Designing a nanobody against Kazachstania Sen15

The starting design is a 116-residue nanobody modelled against a Kazachstania protein containing the tRNA-splicing endonuclease subunit Sen15 domain.

Target sequence: MSVDRDSIEWLVQTNLLHFQKWKNVEVQDRSLSWKDRKIKLLKGSPPQSSSEDNLDENGTIEEYILPVSLSQYNEQYLTLECLDEVYKQLCDPFTERLLLAIVNDDGTIVFYYIYKGIHGPGKV

Starting nanobody: QLQLVESGGGLVQAGGSMRLSCAASGSISGYRMGWHRQAPGKQRELVAAISDRETYIDDSVKGRFTISRDNTKNTVYLQMNSLKVEDTAVYYCARLRVGGGIVYYWGQGTQVTVSS

A model of the two together, with the target as the first chain:
Amino acid sequence: MSVDRDSIEWLVQTNLLHFQKWKNVEVQDRSLSWKDRKIKLLKGSPPQSSSEDNLDENGTIEEYILPVSLSQYNEQYLTLECLDEVYKQLCDPFTERLLLAIVNDDGTIVFYYIYKGIHGPGKV
Amino acid sequence: QLQLVESGGGLVQAGGSMRLSCAASGSISGYRMGWHRQAPGKQRELVAAISDRETYIDDSVKGRFTISRDNTKNTVYLQMNSLKVEDTAVYYCARLRVGGGIVYYWGQGTQVTVSS
């Protein structure tokens, strides 16, 4: 395993595991080359209290996390076309949302969900 | 609690065939069911999935693997033909609930070993 300890993926993984108390957070092996940069997702399970509304049995919720730097976010690197390729190439085909992780220059991270449904028919 | 029990794994020569079964302790009707695999040193990956209306087969096994289900027996099958050494993995059955994040109900897995 060669995880770059200065990478934004490492920073997000560390935050999710140690501060947000997620479980089994792993940087995924697959990558997407987009405009001369590589995109890798993380996958993990949010803590049980955050998953209680979605579980009616002994299931395990899994989420994909998309780390980006603040500069990438501000440059509009994540276009609709980019996100379509992320879902197509990096996610299980049934995936409906990603947890976007925006890494600020000071190392703080802002999280929010983005949903695939904004790419419905007629969007280009 | 839902339990999924895989069976049918074992040792097989390359080019051979094998059928995996996944018996659920509860209803699978209305749910998406999937087969995943994890090879040594690799991350778990989706191989095939089936709902009441459609199937998915990963490109790496398309034309060789087939997924089917019998809702009256709460059972899902993975037929594996033309097996290759790189198909060697632990194969896991899962029931999936899609809605926001994906909720997986995992089986214990069955080992498939393809020898050359």
């Amino acid at each position: 395993m060669s995880v770059d300890r200065d990478s934004i993926e490492w920073l997000v993984q560390t935050n999710l595991l140690h501060f947000q108390k997620w479980k089994n957070v792993e940087v995924q092996d697959r990558s997407l080359s987009w405009k001369d940069r590589k995109i890798k997702l993380l996958k993990g399970s949010p803590p049980q209290s955050s998953s209680e509304d979605n579980l009616d049995e002994n299931g395990t919720i899994e989420e994909y996390i998309l780390p980006v730097s603040l500069s990438q976010y501000n440059e509009q690197y994540l276009t609709l076309e980019c996100l379509d390729e992320v879902y197509k190439q990096l996610c299980d085909p049934f995936t409906e949302r990603l947890l976007l992780a925006i890494v600020n220059d000071d190392g703080t991270i802002v999280f929010y969900y983005i949903y695939k449904g904004i790419h419905g028919p007629g969007k280009v | 609690q839902l339990q999924l029990v895989e069976s049918g794994g074992g040792l097989v020569q390359a080019g051979g065939s094998m059928r995996l079964s996944c018996a659920a302790s509860g209803s699978i009707s209305g749910y998406r069911m999937g087969w995943h695999r994890q090879a040594p040193g690799k991350q778990r990956e989706l191989v095939a999935a089936i709902s009441d209306r459609e199937t998915y087969i990963d490109d790496s096994v398309k034309g060789r693997f087939t997924i089917s289900r019998d809702n009256t027996k709460n059972t899902v099958y993975l037929q594996m033909n033309s097996l290759k050494v790189e198909d060697t993995a632990v194969y896991y059955c899962a029931r999936l609930r899609v809605g926001g994040g994906i909720v997986y109900y995992w089986g214990q897995g069955t080992q498939v070993t393809v020898s050359s």

Numbering is sequential along each chain, not an antibody scheme. The binder's CDR3 runs beside a target strand, with I102 and Y104 making backbone hydrogen bonds to target E62 and T60. Binder R32, A49, L96 and I102 gather around F94 on a target loop, while binder L46 and Y56 rest against its neighbor P93. Framework Q43 hydrogen-bonds to the target backbone at V27 and D29.

All structures and effects on binding here are a prediction model's judgments, not measurements. Each round mutates the working design, the best so far, and is compared with it.

1. I102L with V103D is predicted to destabilize the complex greatly. No reliable pose emerges, so the reason must be inferred. Binder V103 lies against target G59 and I61, and aspartate would put negative charge on this nonpolar patch amid acidic residues. I102L may also alter the fit against target F94.

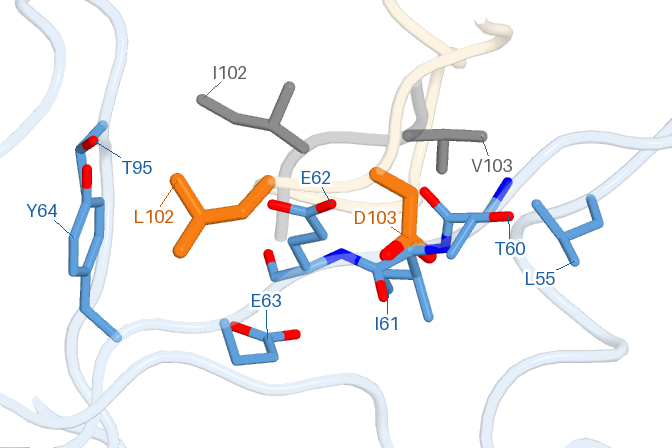
I102L and V103D overlaid on the earlier pose near target I61 and E62, with old side chains gray, new ones orange and target residues blue. Throughout, dashed lines are the polar contacts of just the one model drawn; some don't hold up in repeat predictions, and the text doesn't count them.

2. R32Y, G101Y and Y105N are computed to be strongly unfavorable, leaving the binder's placement uncertain. Binder G101 only grazes target I61, E62, E63 and R97, where a ring may not fit. Asparagine could also forfeit the hydrogen bond from binder Y105 to target D56 and its packing against N58 and G59.

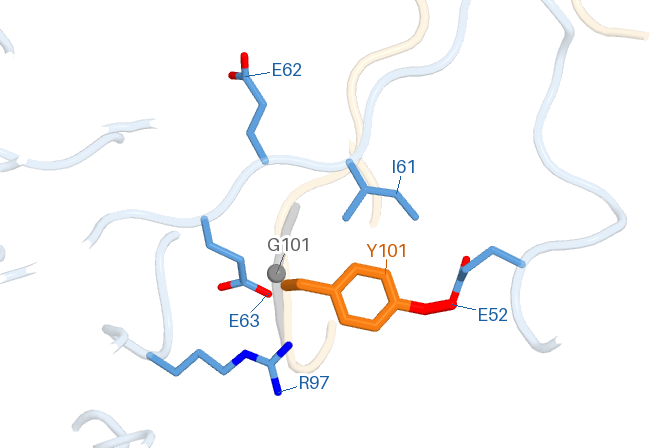
G101Y beside target I61, E62, E63 and R97.

3. For R32Y with G101A, the predicted effect is neutral, and neither is kept. Tyrosine takes over arginine's contact with target F94, and alanine stays at the margin. Binder G100 gains a backbone hydrogen bond to target E96 and binder I102 meets target T95, while binder V103 loses target I61.

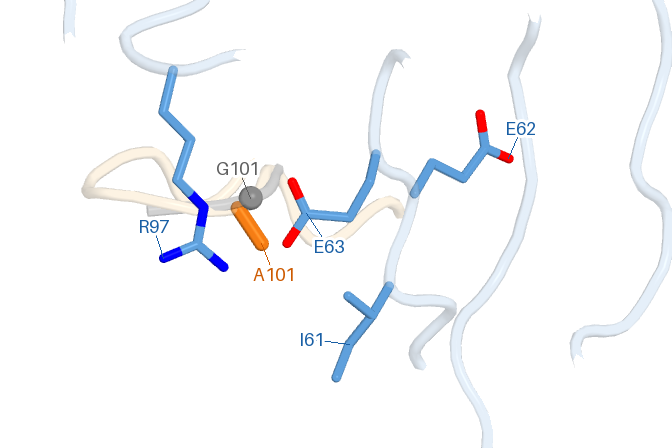
G101A beside target I61, E62, E63 and R97.

4. A49V with G101L is expected to reduce affinity sharply. Binder A49 sits against target F94, so a branched valine might crowd that ring, and leucine may be too bulky for the glycine-rich stretch of CDR3. With no dependable pose, neither explanation is established.

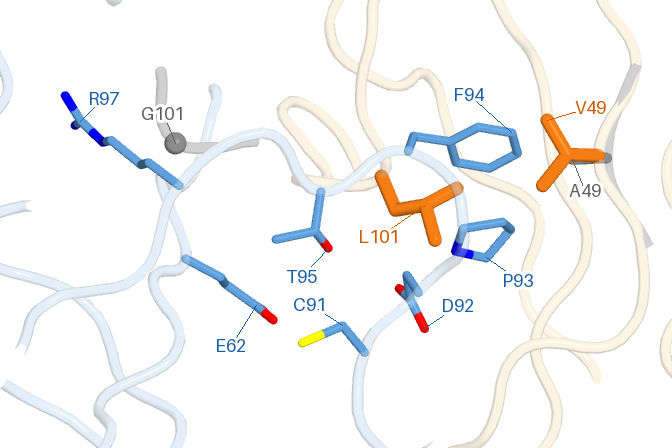
A49V and G101L overlaid on the earlier pose near target E62, F94 and R97.

5. The predicted effect of R95K, Y104R and Y105F is strongly negative, and no clear pose remains. The mutations remove the tyrosine hydroxyls at binder 104 and 105, positions that hydrogen-bond to target D92 and D56. Binder R95 has no persistent target contact, though it might support CDR3's shape.

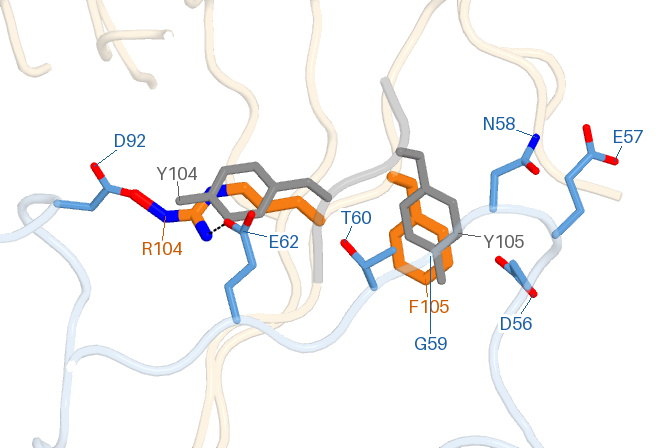
Y104R and Y105F near target D56, N58, E62 and D92.

6. R95K, I102E and Y105N are predicted to destabilize the complex severely. The model cannot place this variant reliably. Glutamate at binder 102 would bring charge against target F94 and close to acidic E62, a plausible penalty that cannot be separated from the other mutations.

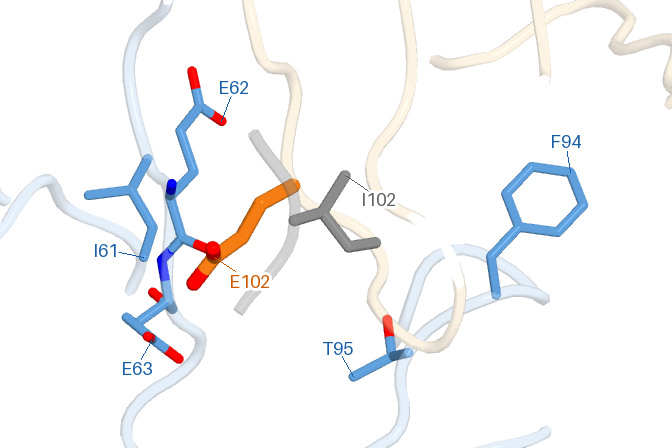
I102E overlaid on the earlier pose near target E62 and F94.

7. I102T with V103I is expected to leave affinity about unchanged, and the working design stands. Threonine preserves the backbone bond to target E62 and the contact with F94, perhaps because it is beta-branched like isoleucine. Binder I103 covers target G59 and I61 as valine does.

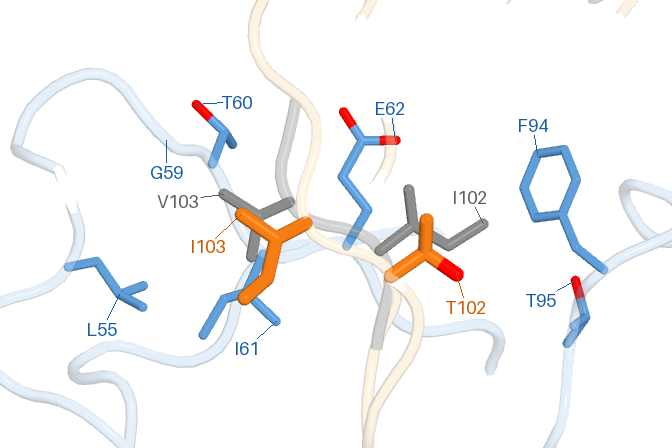
I102T and V103I beside target G59, I61, E62 and F94.

8. Y56I, G101K and I102K are computed to be highly unfavorable, with no trustworthy pose. The binder loses the ring that meets target P93, gains bulk at 101 and carries a charge where it touches target F94. Adding positive charge near an acidic strand is apparently not enough.

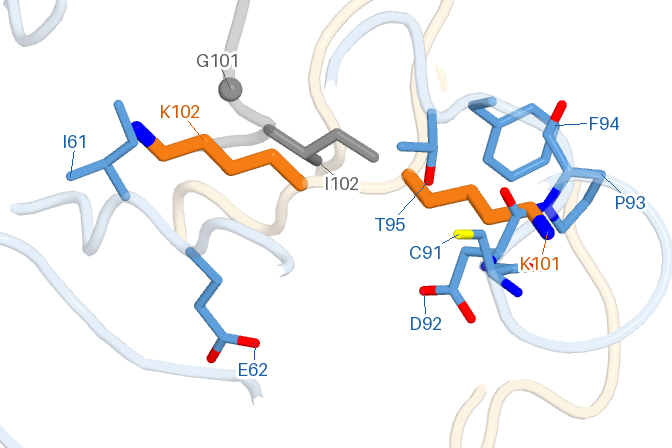
G101K and I102K overlaid on the earlier pose near target E62, D92 and F94.

9. G99H, Y104L and Y105N are expected to reduce affinity greatly, and the docking becomes uncertain. Leucine cannot reproduce the side-chain hydrogen bond from binder Y104 to target D92, and asparagine offers less surface to target N58 and G59. Binder G99 merely brushes target E96, but histidine might constrain the loop.

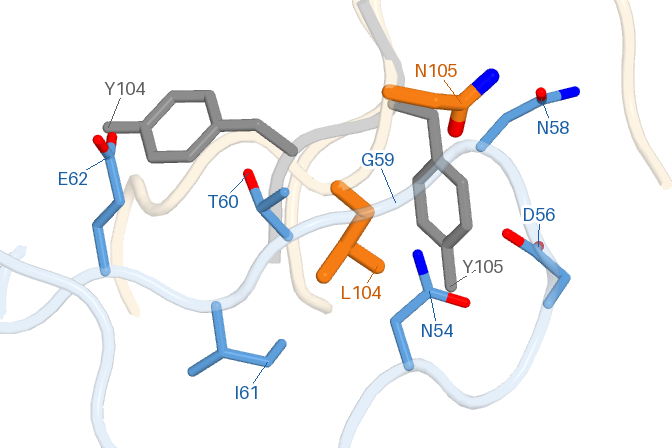
Y104L and Y105N near target D56, N58, T60 and E62.

10. For Y56W with R95Y, the predicted effect is strongly negative. Tryptophan may be too large where binder Y56 meets target P93, or losing binder R95 may disturb CDR3 indirectly. No convincing pose is available, so the contacts do not settle the question.

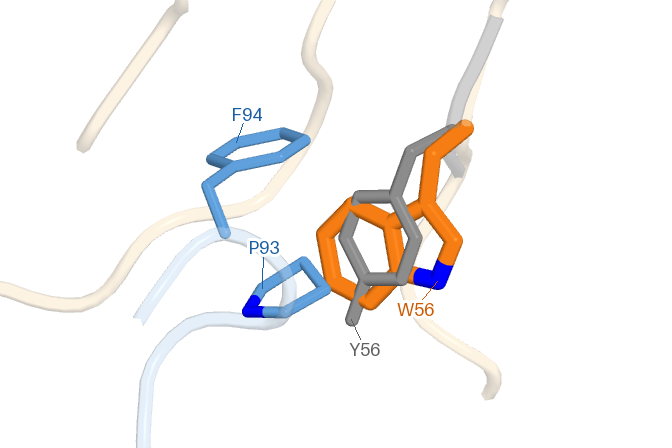
Y56W overlaid on the earlier pose beside target P93 and F94.

11. R32Y with E54G is computed to be neutral and is not carried forward. Binder Y32 again lies against target F94, as arginine does. Neither glutamate nor glycine at binder 54 makes lasting contact with the target, which fits the outcome.

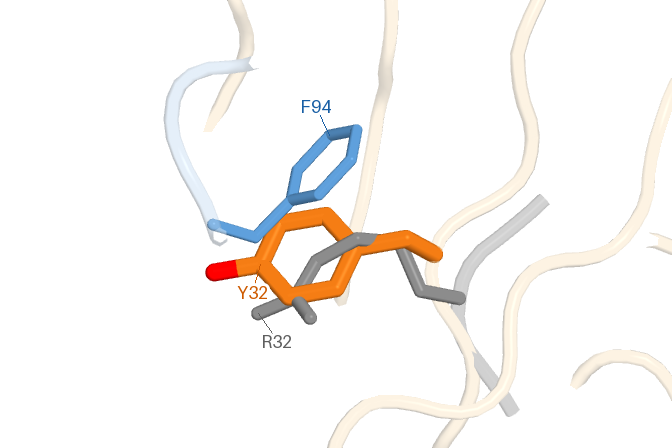
R32Y beside target F94.

12. V103R with Y104K is predicted to stabilize the complex, and both enter the working design. Binder R103 retains valine's contacts with target G59 and I61 and adds salt bridges to D53 and E57. Binder K104 keeps the backbone bond to target T60 and replaces tyrosine's hydrogen bond to D92 with salt bridges to E62 and D92, despite the like charge of target K43 nearby. Binder G100 also gains a backbone hydrogen bond to target E96. Well-placed positive charge probably explains the gain, though neither mutation is tested alone.

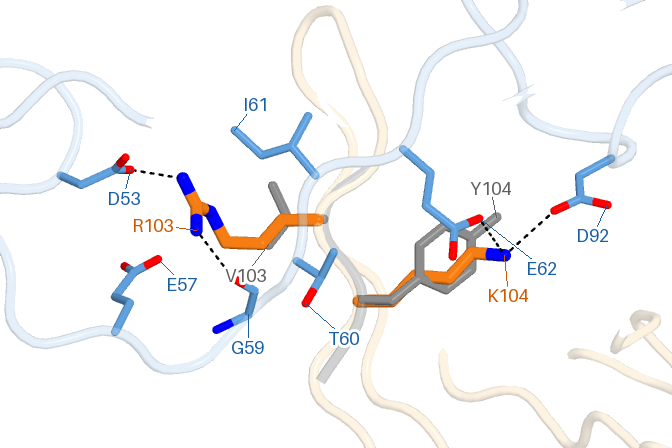
V103R and Y104K among target D53, E57, E62 and D92.

13. R32L, L96I and I102T are expected to enhance affinity, and all join the working design. Each position touches target F94 before and after, suggesting a better fit around the same ring. Binder V98 and K104 now reach that ring too, while A49 loses it, and binder R97 gains a salt bridge to target D53. No single mutation can take the credit.

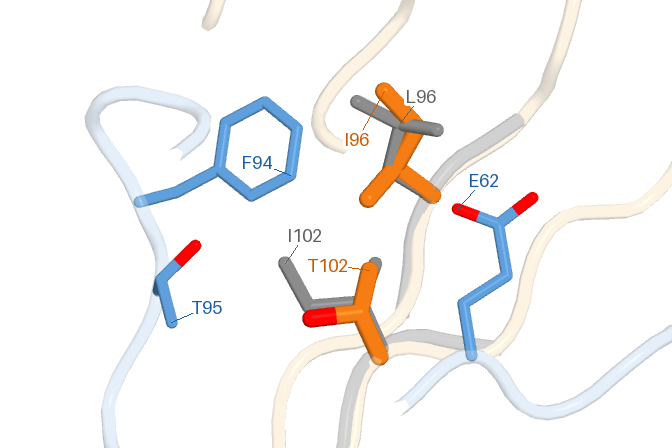
L96I and I102T near target E62, F94 and T95.

14. Y56F, R95D and Y105L are computed to be strongly unfavorable, with no well-defined pose. In the working design, binder Y105 rests on target N58 and G59 without its earlier hydrogen bond, so leucine may sacrifice ring packing. R95D reverses a charge in a loop facing an acidic surface, and Y56F removes a hydroxyl near target P93. Any of these could contribute.

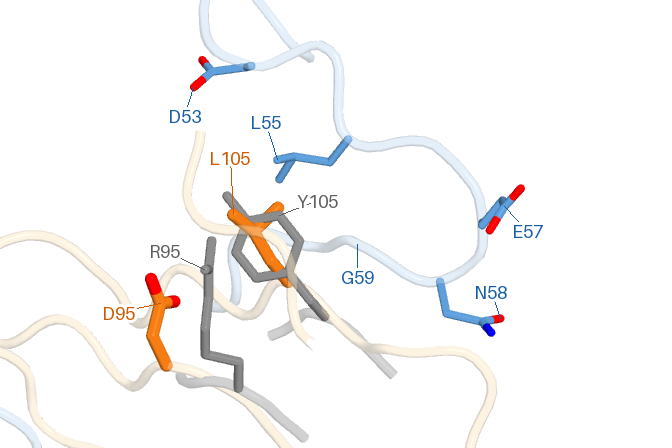
R95D and Y105L near target D53, E57, N58 and G59.

15. L32Q with G101S has essentially no predicted effect, and neither is retained. Glutamine still meets target F94, and serine, like glycine, only skims the target. The salt bridge from binder R97 to target D53 disappears without evident cost.

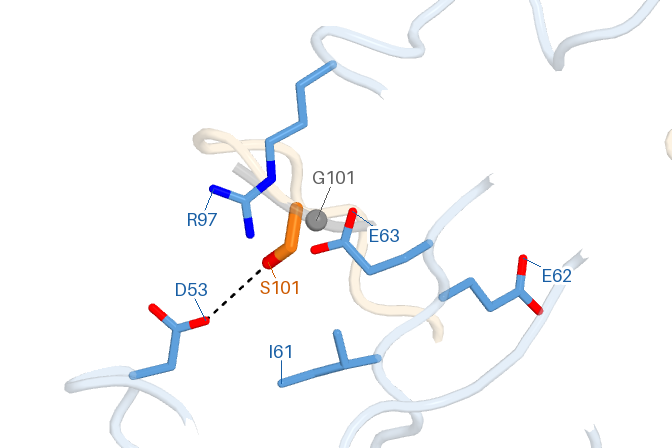
G101S near target I61, E62, E63 and R97.

16. G100S with R103G is predicted to destabilize the complex and is set aside. In the working design, binder R103 hydrogen-bonds to the backbone of target G59 and lies across G59 and I61. Glycine leaves only glancing contact, a likely source of the loss. Binder 100 also switches its backbone hydrogen bond from target E96 to target R97, and the binder's own R97 loses target D53.

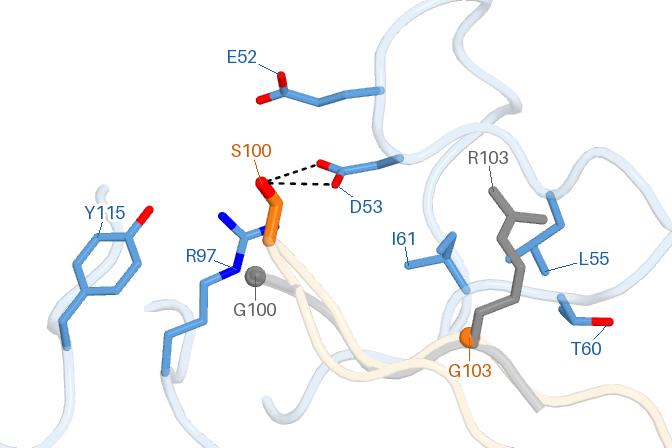
G100S and R103G near target D53, T60, I61 and R97.

The best design overall comes from round 13. It carries R32L, L96I, I102T, V103R and Y104K, and is computed to be far more favorable than the start.

Final nanobody: QLQLVESGGGLVQAGGSMRLSCAASGSISGYLMGWHRQAPGKQRELVAAISDRETYIDDSVKGRFTISRDNTKNTVYLQMNSLKVEDTAVYYCARIRVGGGTRKYWGQGTQVTVSS

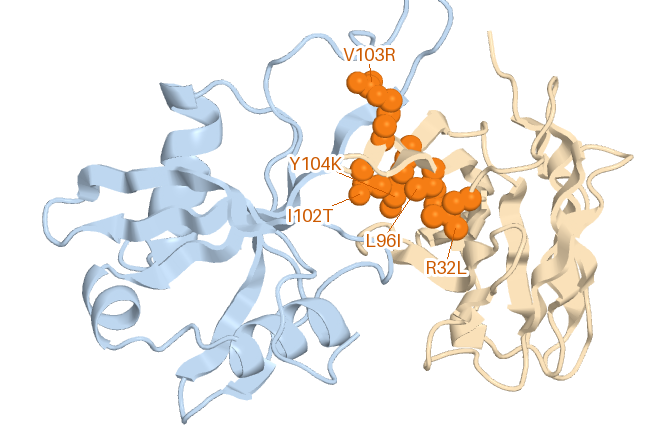
The whole final complex, with the target pale blue, the binder pale orange and side chains that differ from the start as orange spheres.

The predictions favor a binder that pairs its backbone at 102 and 104 with target E62 and T60 and surrounds target F94 with largely nonpolar surface. Binder L32, L46, I96, V98 and T102 supply much of that surface. Position 32 accepts varied side chains, while 102 suits beta-branched isoleucine or threonine. At binder 103 and 104, the favored pair is arginine and lysine, whose long stems lie along the strand, with K104 bridging target E62 and D92. The salt bridges of R103 do not persist in the best design, so its packing and hydrogen bonding may matter as much as its charge. Binder Q43, Y56 and Y105 add flanking contacts, as does a salt bridge from binder D58 to target R30.

The predictions also favor keeping binder 101 small, avoiding charge at 102, avoiding aspartate or glycine at 103, and retaining Y56, R95 and Y105. These cautions all come from combined mutations, so they mark risky positions without isolating a cause.